Target, copper chaperone PCu(A)C from Oceanospirillaceae: MKKLITLLSALTLSVSVFAEVEVNHPYARAVPPGQPNSAAFMMLKNHSSDAVALTSAESSVAKAVELHTHTQADGVMKMRRISEIDIAANTTVELKPGGHHIMLIGLNRNLAIDETIDLKLNFNDGSSQQLEVKVQDVMTAMSKKHSH

Starting antibody Fv, numbered sequentially along each chain: VH: QVQLVQSGAEVKKPGSSVKVSCKASGGSFSDFAYGWVRQAPGQGLEWVGSVIAKDGTTNYARKFQGRVTITADKSSNIAYMELTSLRFEDTAVYYCAREMGYEYEGVIFGFGSALAVWGQGTTVTVSS VL: QSALTQPPSASGSPGQSVTISCTGTYNDVKRLSAVSWYQQHAGKVPKLMIFEVSVRFSGVPDRFSGSKSGNTASLTVSGLQAEDEADYYCSSYDYSNGRYVFGGGTKLTVL

All structures and effects here are computed predictions, judged at the binding interface rather than measured.

## Mutant 1

What happens when heavy-chain Arg98Lys and Glu103Trp are combined with light-chain Val53Met?

Prediction: This is a far poorer predicted binder than the starting design, which is kept. Originally, Arg98 hydrogen-bonds to the backbone of target Asp74, Glu103 pairs backbones with target Met77 and Met79 while touching Lys78, and Val53 meets target Met139. The mutant cannot be placed reliably, so the cause is unclear.

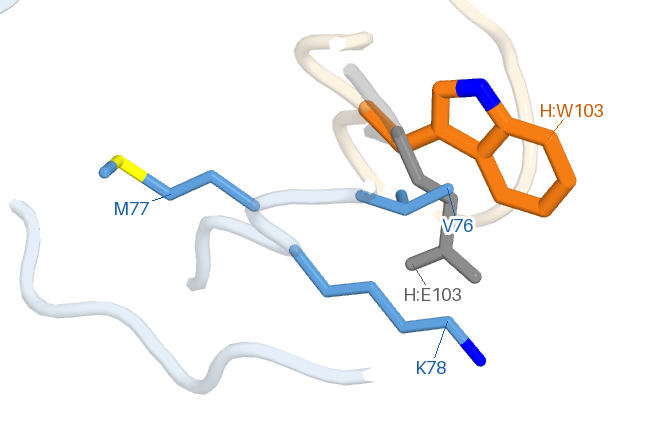
Heavy-chain Glu103Trp, with the old side chain gray, the new one orange, and target Val76, Met77 and Lys78 blue. The close-ups each come from a single predicted structure, whose polar contacts are dashed; the text counts only contacts that most of the models share.

## Mutant 2

How do light-chain Val53Tyr and Val55Phe fare?

Prediction: They are expected to hurt and are dropped. Phe55 keeps valine's contacts with target Pro97 and Gly98 and adds Met77, but Tyr53 loses target Met139. The antibody shifts, perhaps to accommodate the larger rings.

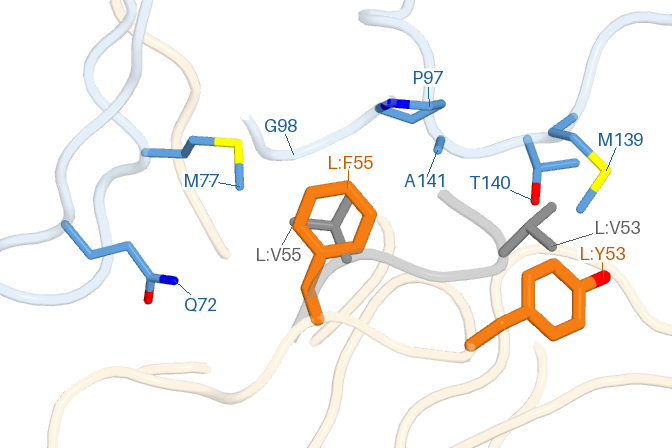
Light-chain Val53Tyr and Val55Phe with target Met77, Pro97, Gly98 and Met139.

## Mutant 3

What do heavy-chain Gly110Asn and light-chain Phe57Pro do?

Prediction: They are predicted to strengthen binding, and both carry forward. Unlike glycine, Asn110 makes a backbone hydrogen bond with target Gln35. Pro57 gives up target Gly75 and only grazes Gln72. In the shifted pose, heavy-chain Tyr104 reaches target Ile105 and heavy-chain Phe111 meets Gln35, though some packing on target Val76, Met77 and Met79 is lost. Either mutation could be responsible.

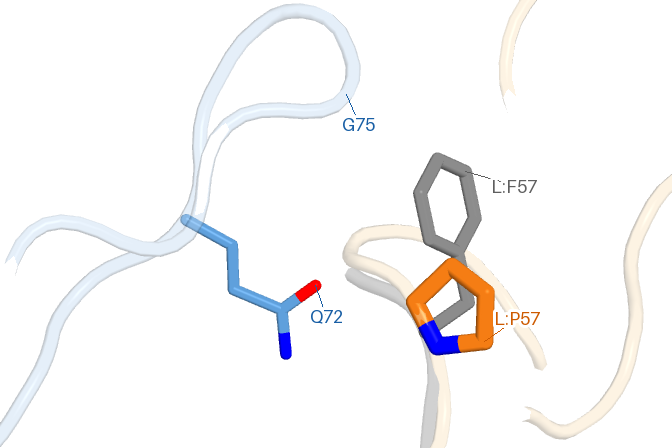
Light-chain Phe57Pro with target Gln72 and Gly75.

## Mutant 4

How does heavy-chain Gly101Arg affect the best design so far?

Prediction: It is predicted to weaken binding, so glycine stays. The backbone hydrogen bonds to target Gly75 and Met77 survive. Arg101 now lies against target Val76, while heavy-chain Met100 loses that contact, suggesting that a long side chain displaces its neighbour.

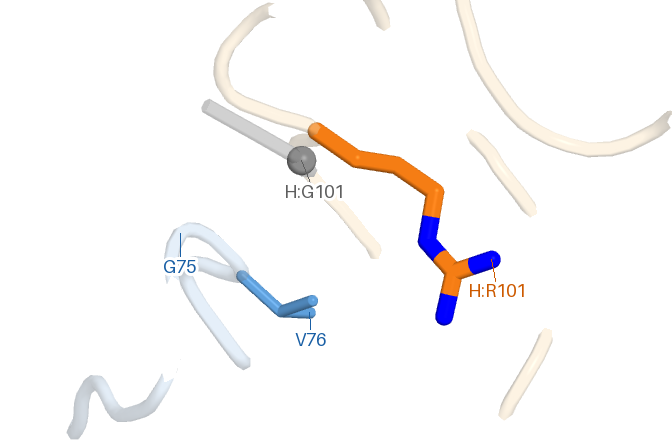
Heavy-chain Gly101Arg with target Gly75 and Val76.

## Mutant 5

What follows from light-chain Arg31Lys, Leu32Tyr and Val53Phe?

Prediction: The mutant is a poorer predicted binder and is set aside. Arg31 touches target Ile113 and forms a salt bridge with Asp114, whereas Lys31 merely brushes target Asp137. As the pose moves, Tyr32 takes over Ile113, and position 53 trades target Val138 for Met139. The lost salt bridge may matter, but its effect is not isolated.

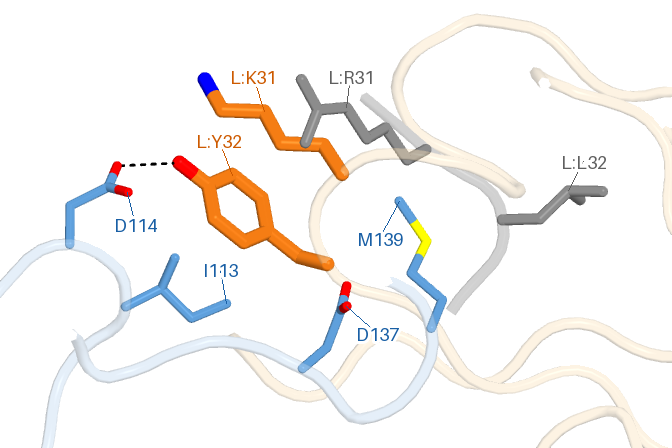
Light-chain Arg31Lys and Leu32Tyr with target Ile113, Asp114 and Asp137, the old binder overlaid on the new pose.

## Mutant 6

What is the effect of heavy-chain Met100Ala?

Prediction: It is expected to hurt, and methionine remains. Met100 rests against target Gly75 and Val76, while alanine scarcely reaches Gly75. Light-chain Phe51 also loses target Gln72. The missing nonpolar packing probably outweighs gains elsewhere, including a hydrogen bond from heavy-chain Tyr102 to target Arg29.

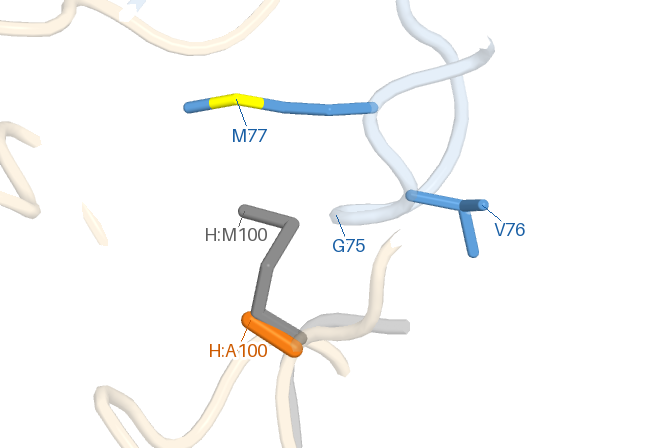
Heavy-chain Met100Ala with target Gly75, Val76 and Met77.

## Mutant 7

Where do heavy-chain Phe109Leu and Phe111Ile lead?

Prediction: The pair is predicted to weaken binding and is discarded. Phe109 contacts target Met79, and Phe111 lies against target Arg29 and Gln35. Leu109 only skims target Gln35, Pro36 and Asn37, and Ile111 has no lasting contact. Smaller branched side chains seem unable to cover what the rings reach.

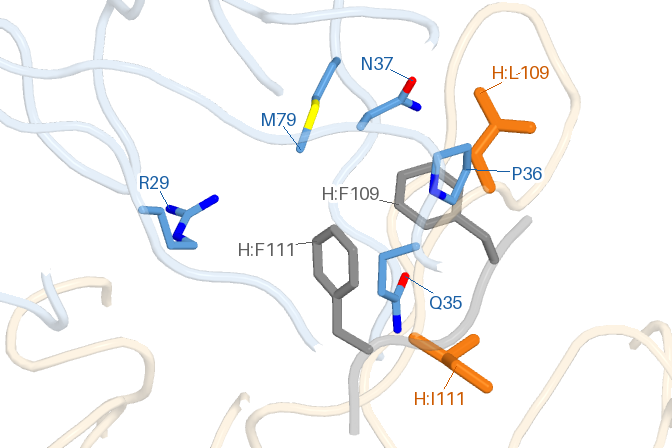
Heavy-chain Phe109Leu and Phe111Ile with target Arg29, Gln35, Asn37 and Met79.

## Mutant 8

How does the design respond to heavy-chain Tyr104Glu?

Prediction: It becomes a far poorer predicted binder, so tyrosine is retained. Tyr104 hydrogen-bonds to target Glu66 and sits against His68 and Ile105. No dependable pose emerges with glutamate, which plausibly both removes the ring's packing and repels Glu66.

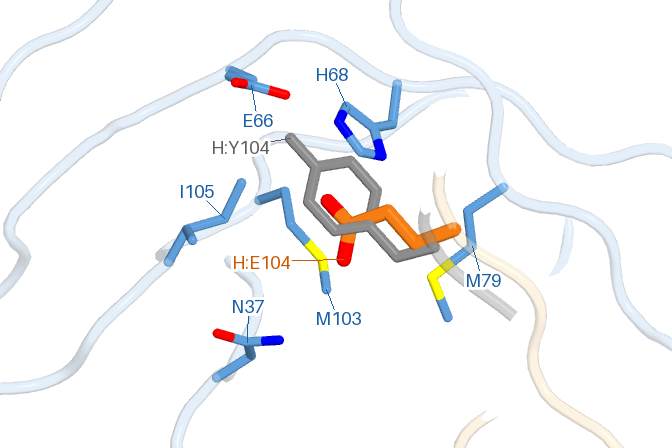
Heavy-chain Tyr104Glu with target Glu66, His68 and Ile105.

## Mutant 9

What comes of heavy-chain Glu105Asp with light-chain Val29Asp and Tyr95Arg?

Prediction: The combination is expected to hurt and is not kept. Positions 105 and 29 make no consistent target contact before or after. Tyr95 hydrogen-bonds to target Arg29 and touches Pro32, whereas Arg95 puts a positive charge beside Arg29. Repulsion is a likely contributor, and light-chain Lys68 also loses its salt bridge to target Asp137.

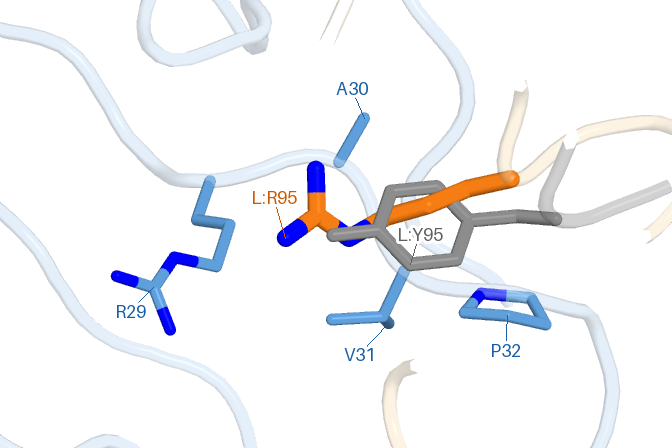
Light-chain Tyr95Arg with target Arg29 and Pro32.

## Mutant 10

How do heavy-chain Gly101Leu and Ala116Leu perform alongside light-chain Phe51Gln?

Prediction: They are predicted to weaken binding greatly and are dropped. Beforehand, Gly101 pairs backbones with target Gly75 and Met77, Ala116 grazes Gly75, and Phe51 leans on target Gln72 and Met77. Crowding near Gly75 and the loss of an aromatic ring are possible causes, but there is no trustworthy pose to check.

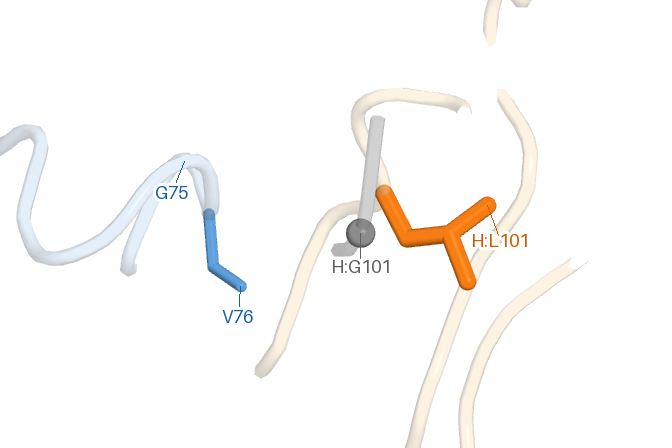
Heavy-chain Gly101Leu with target Gly75 and Val76.

## Mutant 11

What about heavy-chain Gly101Ser and Ala114Gly with light-chain Tyr95Val?

Prediction: This is a better predicted binder and becomes the best design so far. Ser101 preserves glycine's backbone bonds, and position 114 still has no steady contact. Val95 keeps target Pro32 but loses the hydrogen bond to Arg29. Heavy-chain Tyr102 and Tyr104 gain packing on target Met79, which may offset both that loss and a broken salt bridge between light-chain Lys68 and target Asp137. No single mutation can be credited.

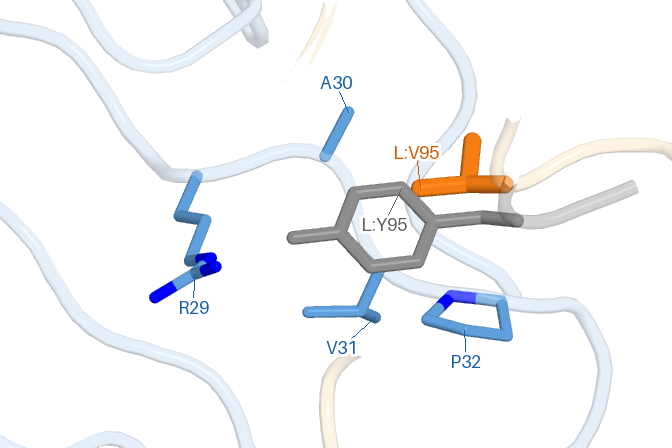
Light-chain Tyr95Val with target Arg29 and Pro32.

## Mutant 12

What results from heavy-chain Tyr102Trp and light-chain Arg31Tyr?

Prediction: Predicted binding is about unchanged, and neither is adopted. Trp102 retains target Met77 and Met79 and adds Pro97. Position 31 makes only glancing contacts, including target Asp137, as either residue. The added packing brings no evident net benefit.

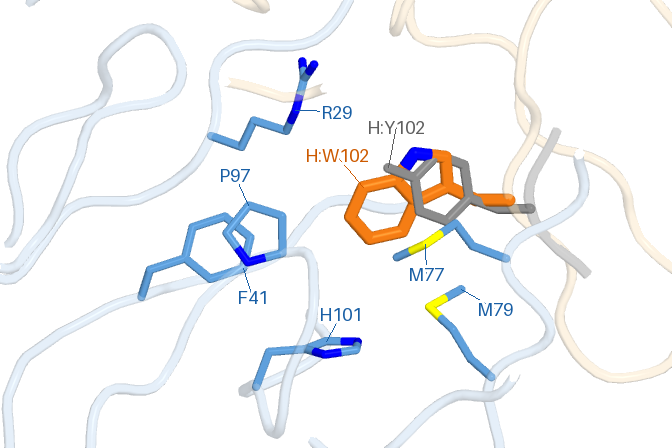
Heavy-chain Tyr102Trp with target Met77, Met79 and Pro97.

## Mutant 13

What does heavy-chain Met100Glu do?

Prediction: It is expected to hurt, so methionine stays. Glu100 still touches target Gly75 but, like alanine, loses Val76. Both results suggest that this valine needs a sizeable nonpolar partner.

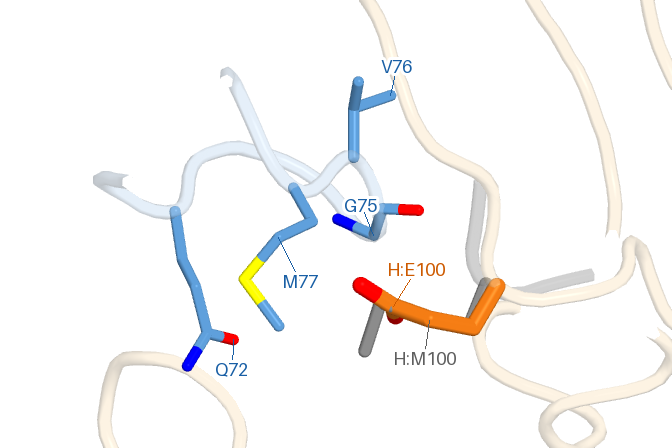
Heavy-chain Met100Glu with target Gly75 and Val76.

## Mutant 14

How does heavy-chain Phe111Trp fare?

Prediction: It is predicted to strengthen binding greatly and is kept. Phe111 contacts target Arg29 and Val31. Trp111 holds these and extends to target Gln35, Asn37, Ser38, Ala39, Met79 and Met103. Its backbone hydrogen-bonds to Arg29, and its side chain to the backbone of Asn37. The indole appears to fill more of the site while supplying an NH donor that phenylalanine lacks. Light-chain Arg31 also gains a salt bridge to target Asp137.

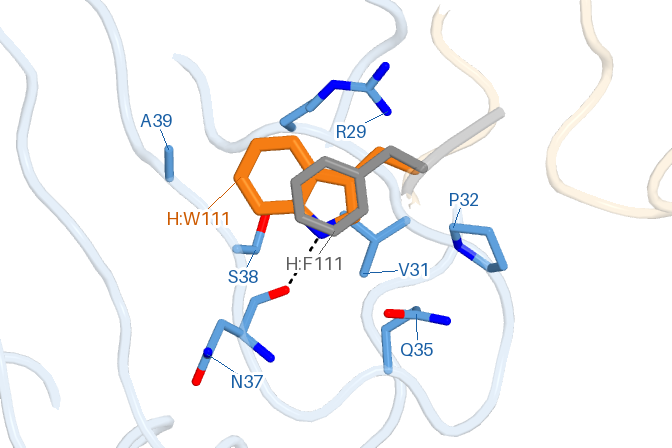
Heavy-chain Phe111Trp with target Arg29, Val31, Gln35, Asn37, Ser38 and Ala39.

## What the predictions favor

Mutant 14 is the best overall and a far better predicted binder than the start. It carries heavy-chain Gly101Ser, Gly110Asn, Phe111Trp and Ala114Gly, plus light-chain Phe57Pro and Tyr95Val.

Final design: VH: QVQLVQSGAEVKKPGSSVKVSCKASGGSFSDFAYGWVRQAPGQGLEWVGSVIAKDGTTNYARKFQGRVTITADKSSNIAYMELTSLRFEDTAVYYCAREMSYEYEGVIFNWGSGLAVWGQGTTVTVSS VL: QSALTQPPSASGSPGQSVTISCTGTYNDVKRLSAVSWYQQHAGKVPKLMIFEVSVRPSGVPDRFSGSKSGNTASLTVSGLQAEDEADYYCSSYDVSNGRYVFGGGTKLTVL

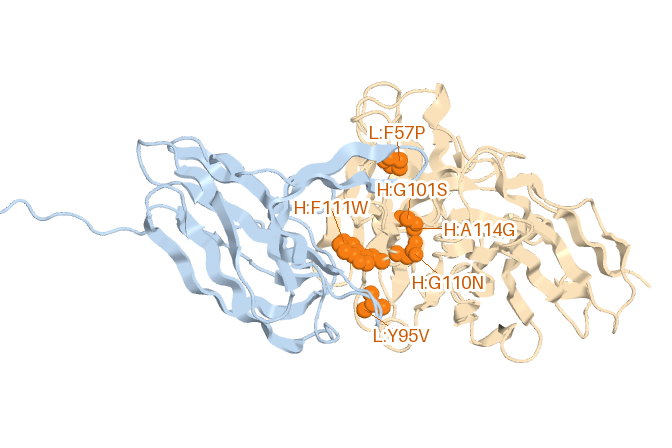
The final complex, with the target pale blue, the binder pale orange and the mutated side chains as orange spheres.

The modelled interface centres on the heavy-chain CDR3 loop, where positions 101 and 103 pair backbones with target Gly75, Met77 and Met79. Single mutations give the clearest heavy-chain preferences: tryptophan at 111 for broad packing and hydrogen bonding, tyrosine at 104 facing target Glu66, and nonpolar methionine at 100 against target Val76. More tentatively, the predictions favor a small residue at heavy-chain 101 and aromatic rings at 102 and 109.

The light chain supplies complementary charges, with Glu52 facing target Arg29 and Arg31 facing target Asp114 and Asp137.

The predictions argue against glutamate at heavy-chain 100 or 104, alanine at 100, and bulk at 101. On the weaker evidence of combined mutations, they also disfavor larger side chains at light-chain 53 and 55, and a positive charge at light-chain 95 beside target Arg29.